# Designing a minibinder for a carbamoyltransferase C-terminal domain protein

The target is a bacterial carbamoyltransferase C-terminal domain-containing protein, possibly just one domain of it: MAGLEYELADDIAERTAAQVAQGKIVGWMQGRMECGPRASGNRSLLADPRDPQSKARMNEKVKHREAFRPFAPSCLVERASEFFASGYPSAVMLLVFDVLAGKRSVVPAITHVDGTARVQTVSRDDNPLYWDMISHFEKLTGVPMVMNTSFNDNNEPIVCTPEDAVSCFLKTDSDAIALGSFWVDKTPGGAA

The starting design is a 63-residue minibinder: QSKSKFKERIKERRKKKRRLTIEELEELAIAVFEIMDSGDDMSSEEMAELVLDALDEVLEKRQ

Modelled complex:
């Protein structure tokens, strides 16, 4: 086994956004663990919401015999009304919104069959690094959101140990992980 | 000034880059998560320096 490519990046948000915009599936492991990371998005697998194949690829590469995992957009709070019919911000992915009919073809990967999505809105004050990553994605693509799913979990917020995060990264067929400022790439030699 | 030193340190690390074993990745992840858990009072530059220190320590243990 040749091991894994790594890099310490001072541009982790910009790099992650660029890789996701190129169709990569990237693990996003940031921030503190104390507060149930599912709400913050800091323990997520990220993919391109514009690609109709992202949902299928994520299901194939991430599902391991577990029940269906929901996929959800993490969207800049300032831009959410352009895509979703909503009554108020949803920082914790508890609410389901209609995707505006004219936008469903723009973001097919996060649009459920009934035209809805379980939206996380992301504010700069609450999660500046995640907001910055999504902002870079929007600059590259025109779309102010990424598709995400929790790394570990349906029922339980036990994704808190680094060993579990590494195990999940290695067991899935994701392309890379952004672990703090540290970038680990499963694509040997090729992405350079 | 510290940003310039950090970029230079990254460049030197890239020249000596070797691949991580799975065990090294696990140790690095442990160190990074601890840094992130303690980082409320740190600038992003300070946090990045600690992560680079952790990477150096992990790699040197197995040289």
């Amino acid at each position: 086994m040749a091991g894994l490519e790594y890099e310490l990046a001072d541009d982790i948000a910009e790099r992650t956004a660029a890789q996701v915009a190129q169709g990569k599936i990237v693990g996003w492991m940031q921030g503190r663990m104390e507060c149930g990371p599912r709400a913050s998005g800091n323990r997520s697998l990220l993919a391109d919401p514009r690609d109709p194949q992202s949902k299928a690829r994520m299901n194939e590469k991430v599902k391991h015999r577990e029940a269906f995992r929901p996929f959800a957009p993490s969207c800049l709070v300032e831009r959410a009304s352009e895509f979703f019919a909503s009554g108020y911000p949803s920082a914790v992915m508890l609410l389901v919104f209609d995707v505006l009919a004219g936008k469903r073809s723009v973001v097919p990967a996060i649009t459920h069959v009934d035209g809805t999505a379980r939206v996380q809105t992301v504010s700069r004050d609450d999660n500046p690094l995640y907001w910055d990553m999504i902002s870079h994605f929007e600059k590259l693509t025109g779309v102010p959101m990424v598709m995400n799913t929790s790394f570990n979990d349906n029922n339980e917020p036990i994704v808190c140990t680094p060993e579990d995060a590494v195990s999940c990264f290695l067991k899935t067929d994701s392309d890379a992980i952004a672990l703090g400022s540290f970038w680990v790439d499963k694509t040997p030699g090729g992405a350079a | 000034q510290s940003k310039s030193k950090f970029k230079e340190r990254i460049k030197e690390r890239r020249k000596k880059k070797r691949r991580l074993t799975i065990e090294e990745l696990e140790e690095l992840a442990i160190a990074v998560f601890e840094i992130m858990d303690s980082g409320d009072d740190m600038s992003s530059e300070e946090m990045a320096e600690l992560v680079l220190d952790a990477l150096d320590e992990v790699l040197e243990k197995r040289q």

The site includes a target strand from Leu4 to Leu8, helical residues from Pro162 to Leu170, and strand residues Met29, Arg43, Leu179, Phe182 and Val184, with bordering loops. The binder has three helices, the first two linked by a loop and a short strand, and it begins without a reliable placement on the target.

All structures and binding effects here are model predictions, and none is an experimental finding. Each variant is compared with the parent sequence, the best design up to that point.

## Helix 2 and its neighbours

What happens with Leu28Tyr + Ile30Thr + Phe33Trp, all in binder helix 2?

Prediction: The variant is inferior by the score. All three side chains gain a polar group, and two grow larger. Neither design has a dependable pose, so contacts cannot explain the decline.

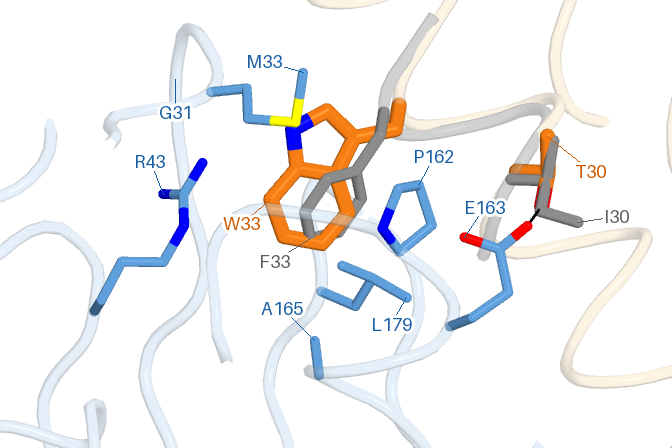
Phe33Trp and Ile30Thr are shown with target Arg43, Pro162 and Leu179, with old side chains gray, new ones orange and target residues blue. Throughout, dashed lines are the polar contacts of just the one model drawn; the text counts only contacts that most of the models share.

How does Lys17Val + Ala29Phe + Ile30Val + Leu55Phe compare?

Prediction: By the score, it is about level with the parent sequence. The loop loses a charge, while helix 2 gains an aromatic ring and loses a methyl group. Helix 3 also gains a ring, but the binder's position stays uncertain.

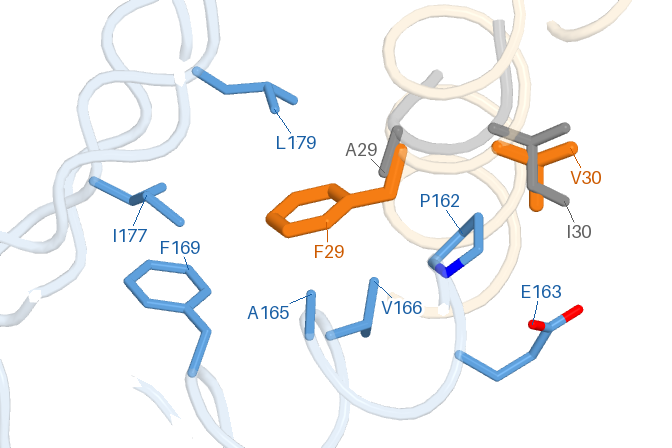
Ala29Phe and Ile30Val are drawn with target Pro162, Val166 and Leu179.

What about Phe6Ala + Arg19Ala + Ile22Phe + Leu55Met?

Prediction: The two designs are roughly equivalent. Large side chains are trimmed from helix 1 and the strand, and hydrophobic ones are exchanged in helices 2 and 3. No trustworthy interface emerges.

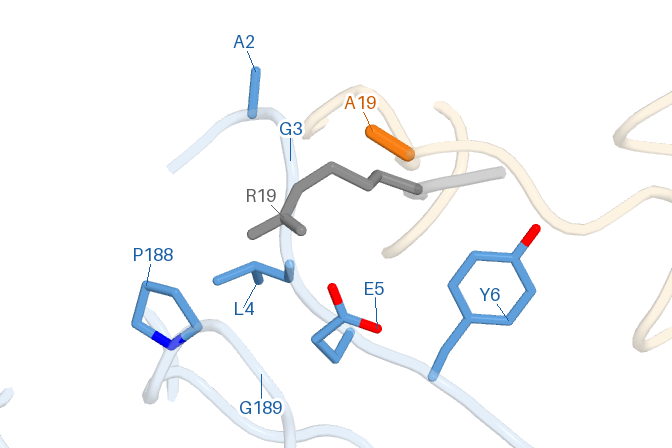
Arg19Ala appears with target Gly3, Leu4 and Glu5.

Where does Arg19Lys + Leu28Lys + Asp37Tyr land?

Prediction: It is inferior by the score. The strand keeps its charge, while helix 2 trades a leucine for a cation and an acid for an aromatic ring. Without a settled pose, the cause remains open.

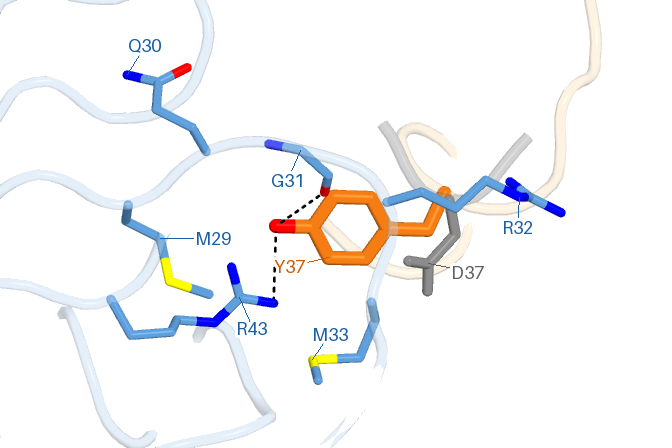
Asp37Tyr is shown with target Arg32, Met33 and Arg43.

## The helices and the linking loop

What follows from Arg13Leu + Met36Val + Ala48Leu + Leu55Met, spread over all three helices?

Prediction: The score rates this variant inferior. Position 13 loses its charge, 48 gains bulk, 55 becomes more flexible, and 36 takes a residue less suited to helices. There are no reliable contacts to tell these effects apart.

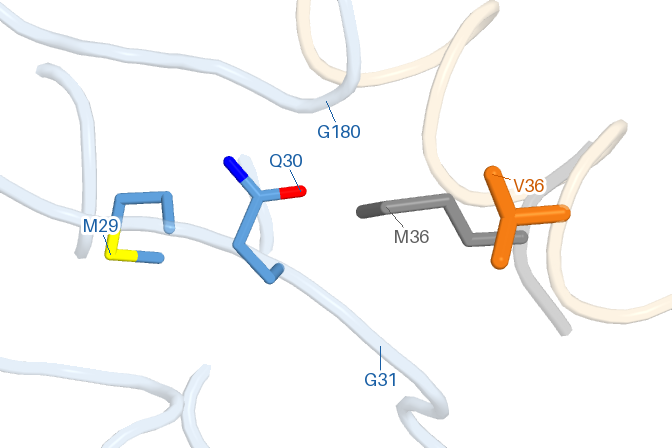
Met36Val is drawn with target Met29, Gln30, Gly31 and Gly180.

How do the outer helices respond to Phe6Val + Lys7Arg + Leu55Val?

Prediction: The score is essentially unchanged. Two hydrophobic side chains shrink and one cation replaces another, leaving the binder still unplaced.

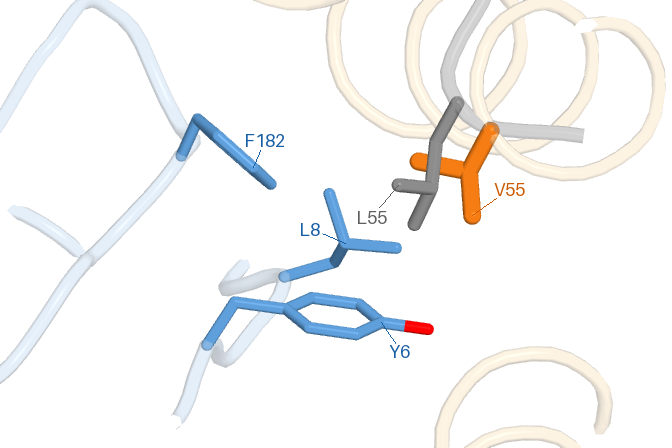
Leu55Val appears with target Tyr6, Leu8 and Phe182.

What does Glu26Ala do on its own?

Prediction: It is about even with the parent sequence. Removing this acid from helix 2 is not enough to give a clear pose.

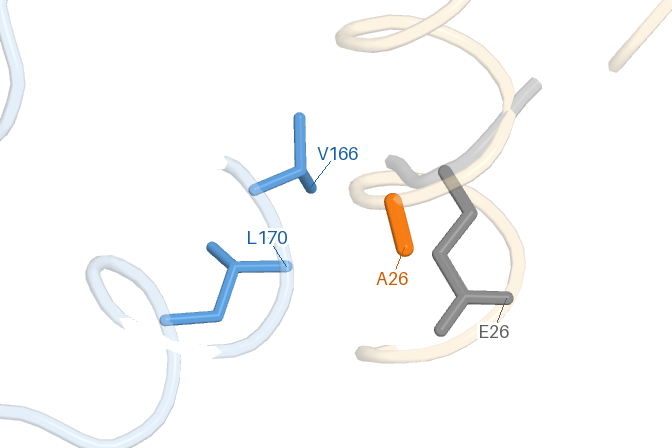
Glu26Ala is shown with target Val166 and Leu170.

What of Arg13Phe + Lys17Ile + Arg18Leu + Leu20Ala?

Prediction: This combination is inferior by the score. Between the end of helix 1 and the strand, three cations become hydrophobic and a leucine is shortened. The pose remains too uncertain to supply a reason.

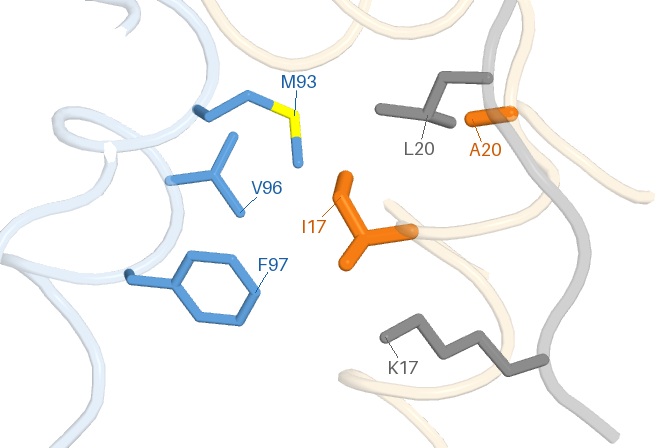
Lys17Ile and Leu20Ala are drawn with target Met93, Val96 and Phe97, with the old binder laid onto the new pose.

How does Lys15Gly + Glu26Arg + Phe33Leu fare?

Prediction: It is far superior by the score and becomes the parent sequence. The binder now has a well-defined pose. Its loop residue Gly15 forms a backbone-to-backbone hydrogen bond with target Leu8. In helix 2, Arg26 lies against target Val166 and Leu170 and hydrogen-bonds to Ser167, while Leu33 nestles among target Met29, Arg43 and Pro162.

Glycine may let the loop bend to present its backbone. Arginine offers a long hydrocarbon stem for the nonpolar pair and a donor for serine, and leucine may fit where a ring does not. These are inferences, and no one edit can claim the gain.

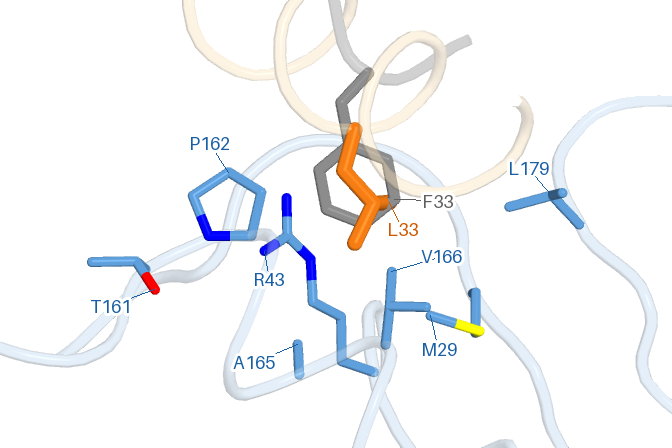
Phe33Leu is shown with target Met29, Arg43, Pro162 and Val166.

## The face of helix 2

With those edits in place, what does Leu28Phe do?

Prediction: The variant is superior by the score, and the edit is carried forward. Binder Leu28 touches target Phe182, whereas Phe28 reaches both Phe182 and Leu179. The broader ring probably covers this hydrophobic patch more fully.

Elsewhere, binder Ile10 picks up target Leu8, and binder Glu34 no longer sits close to the like-charged target Glu163. The edit stands alone, but some of its benefit may come through these shifts.

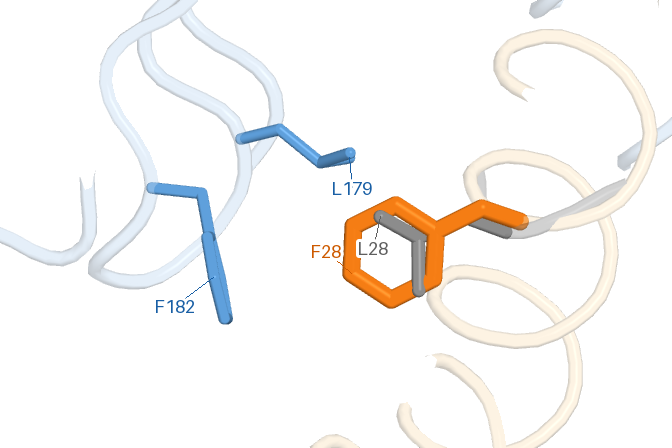
Leu28Phe is drawn with target Leu179 and Phe182.

What is the effect of Glu34Asn?

Prediction: The score barely moves, and Glu34 stays. Both side chains rest against target Pro162. The close approach to target Glu163 is already gone, so there may be little repulsion left for a neutral amide to relieve.

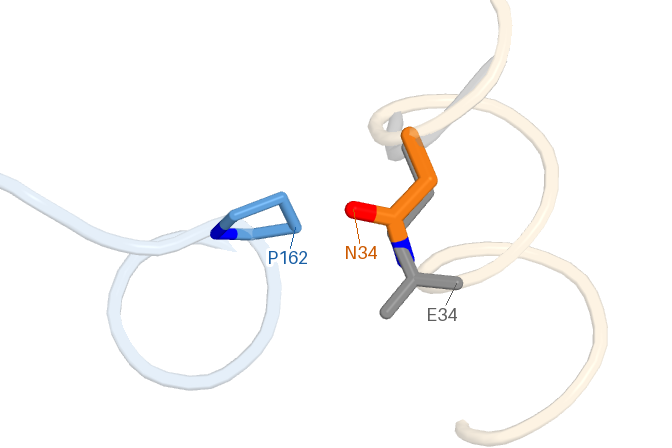
Glu34Asn appears with target Pro162.

How does Thr21Glu + Leu25Thr + Phe28Glu + Leu33Met turn out?

Prediction: By the score it is far inferior. The defined pose is lost. In the parent sequence, binder Thr21 only grazes target Gly3, but the other three positions are well engaged. Leu25 meets target Leu4, Leu170 and Val184; Phe28 covers Leu179 and Phe182; and Leu33 contacts Met29, Arg43, Pro162 and Val166.

A small polar residue at 25 and an acid at 28 plausibly spoil this hydrophobic face, though the four edits cannot be separated.

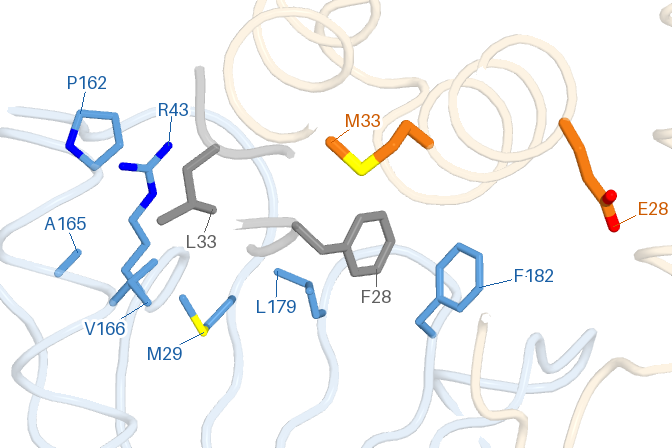
Leu33Met and Phe28Glu are shown with target Met29, Pro162, Leu179 and Phe182, with the variant laid onto the earlier design's pose.

And Leu33Glu by itself?

Prediction: This variant is far inferior by the score. One edit replaces leucine's packing against target Met29, Arg43, Pro162 and Val166 with no dependable pose at all. An acid might seem a natural partner for Arg43, but the other neighbours are nonpolar. The likely problem is the cost of stripping water from a carboxylate to bury it there.

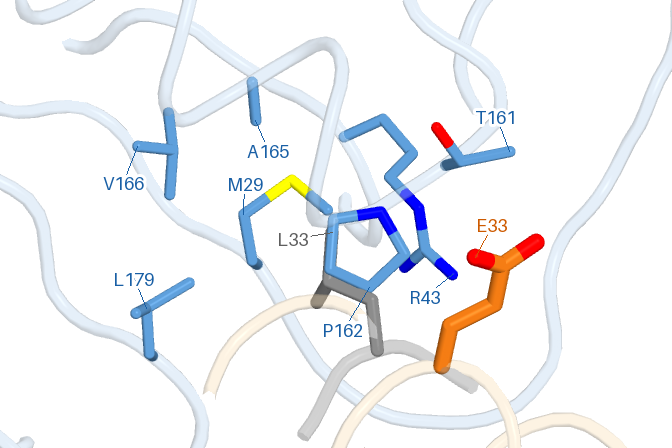
Leu33Glu is drawn with target Met29, Arg43, Pro162 and Val166.

What comes of Lys16Ile + Phe28Trp + Glu34Leu?

Prediction: The result is inferior by the score. Each new side chain keeps its predecessor's target partners: Ile16 brushes Tyr6 and Glu7, Trp28 covers Leu179 and Phe182, and Leu34 touches Pro162. Binder Leu52 gains target Phe182, while binder Ala29 loses target Leu179.

The larger tryptophan may nudge helix 2 aside, but these contacts neither clearly explain the decline nor single out an edit.

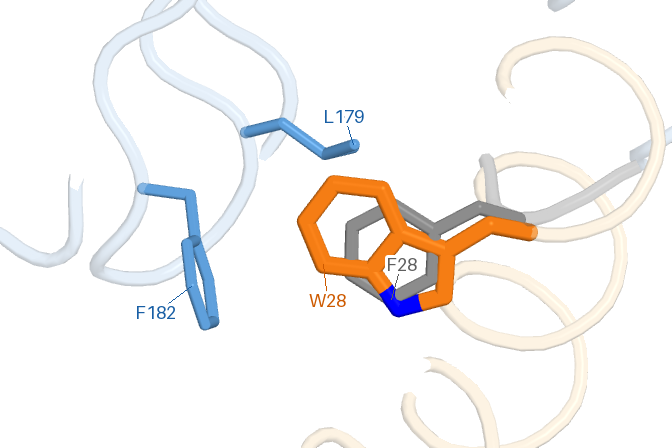
Phe28Trp appears with target Leu179 and Phe182.

## The strand and the flanks of helix 2

How does Arg13His + Arg14Leu + Leu20Met + Met36Phe perform?

Prediction: Superior by the score, it becomes the parent sequence with all four edits. Binder His13 keeps arginine's contact with target Leu8. Met20, like leucine, hydrogen-bonds through its backbone to target Leu4 and leans on Tyr6.

The other two positions extend their reach. Binder Arg14 touches target Asp10, and Leu14 adds Leu8 and Ala9. At the far end of helix 2, Phe36 keeps methionine's contacts with target Gln30 and Gly31 and adds Gly180. Leucine suits nonpolar neighbours, and a flat ring can lie against the backbone that glycines expose. This wider packing may outweigh binder Leu25's lost contact with target Leu4, but the credit belongs to the group.

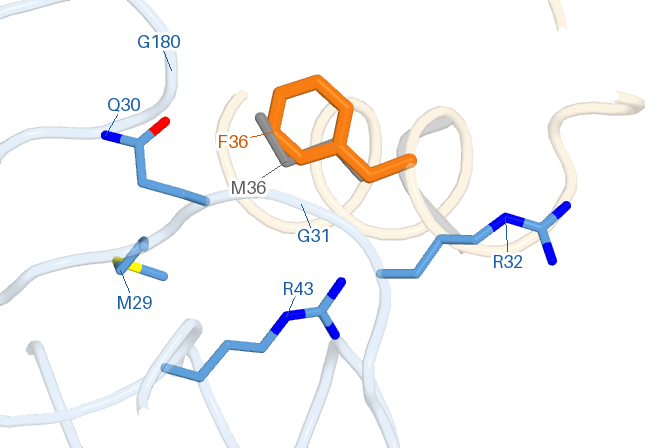
Met36Phe is shown with target Gln30, Gly31 and Gly180.

What does Arg19Leu change in the binder's strand?

Prediction: The two designs are about equal by the score, and Arg19 is retained. Arginine hydrogen-bonds to the backbone of target Gly3 and lies against Leu4, whereas leucine touches Glu5 instead. That hydrogen bond seems dispensable, perhaps because neighbouring backbone bonds hold the strand.

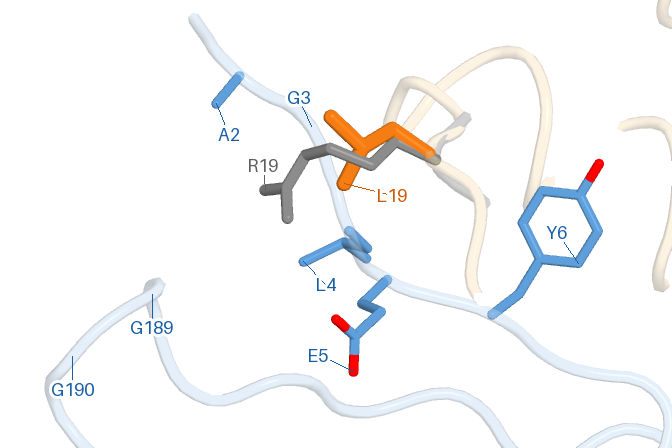
Arg19Leu is drawn with target Gly3, Leu4 and Glu5.

What results from Arg18His + Ile22Gln + Arg26Pro + Ala29Ile?

Prediction: The score finds it far inferior, so the parent sequence stands. Binder His18 preserves the backbone hydrogen bond and packing with target Tyr6. Gln22, however, gives up isoleucine's hold on target Leu4, and Pro26 keeps Leu170 but loses Val166. Ile29 adds target Met29 to alanine's partners, Val166 and Leu179.

Binder Lys17 trades packing on target Glu7 for a salt bridge with Glu5, and binder Leu25 regains target Leu4. These gains evidently do not compensate. Proline lacks a backbone hydrogen-bond donor and may distort helix 2, and isoleucine may crowd a tight spot, but neither is tested alone.

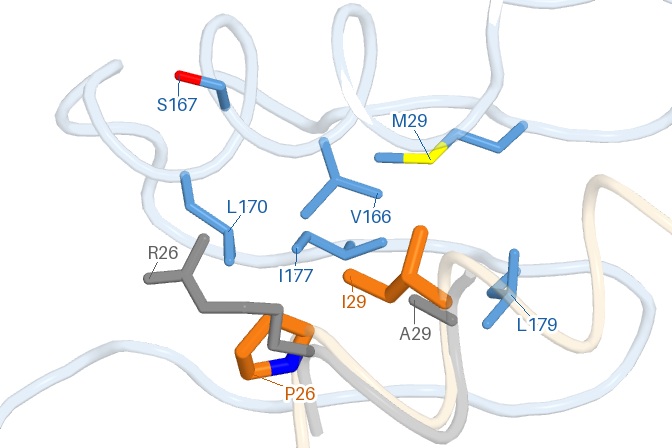
Ala29Ile and Arg26Pro appear with target Met29, Val166, Leu170 and Leu179.

## The interface as a whole

The best design carries Arg13His + Arg14Leu + Lys15Gly + Leu20Met + Glu26Arg + Leu28Phe + Phe33Leu + Met36Phe. It is far superior to the start by the score, with a confidently predicted interface.

Its sequence is: QSKSKFKERIKEHLGKKRRMTIEELREFAIAVLEIFDSGDDMSSEEMAELVLDALDEVLEKRQ

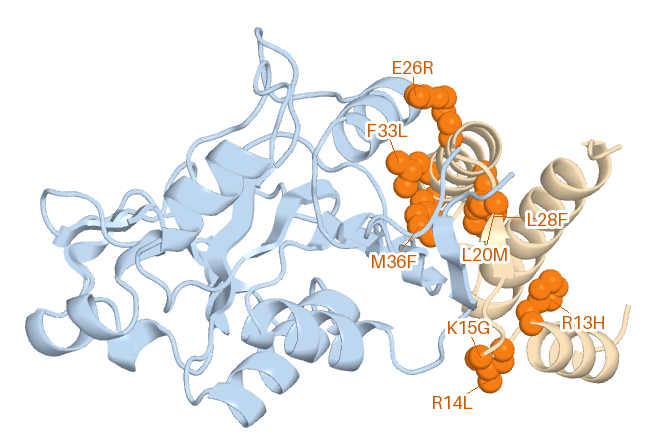
The final complex shows the target in pale blue and the binder in pale orange, with side chains that differ from the start as orange spheres.

So what does this target want? The predictions favor a binder that pairs with its N-terminal strand. Binder Gly15, Arg18 and Met20 make backbone hydrogen bonds to target Leu8, Tyr6 and Leu4, respectively, with Leu14 packing alongside. Side-chain identity seems to matter less at position 19.

They also favor a largely hydrophobic face on helix 2. The clearest evidence supports leucine at binder position 33, among target Met29, Arg43 and Pro162, and phenylalanine at 28, over target Leu179 and Phe182. Binder Ile22, Leu25, Ala29, Ile30, Val32 and Phe36 fill out that face, and the long side chain of Arg26 spans target Val166 and Leu170, although none is shown to be essential by itself.

Around this core, binder Asp37 forms a salt bridge with target Arg43 and a hydrogen bond to the backbone of target Met33. Binder Val51 and Leu55 add nonpolar cover on target Phe182, and position 34 accepts either an acid or an amide.

Above all, the predictions argue against an acid at 33. More tentatively, because the evidence comes from combined edits, they disfavor polar or charged residues at 22, 25 and 28, tryptophan at 28, and proline within helix 2.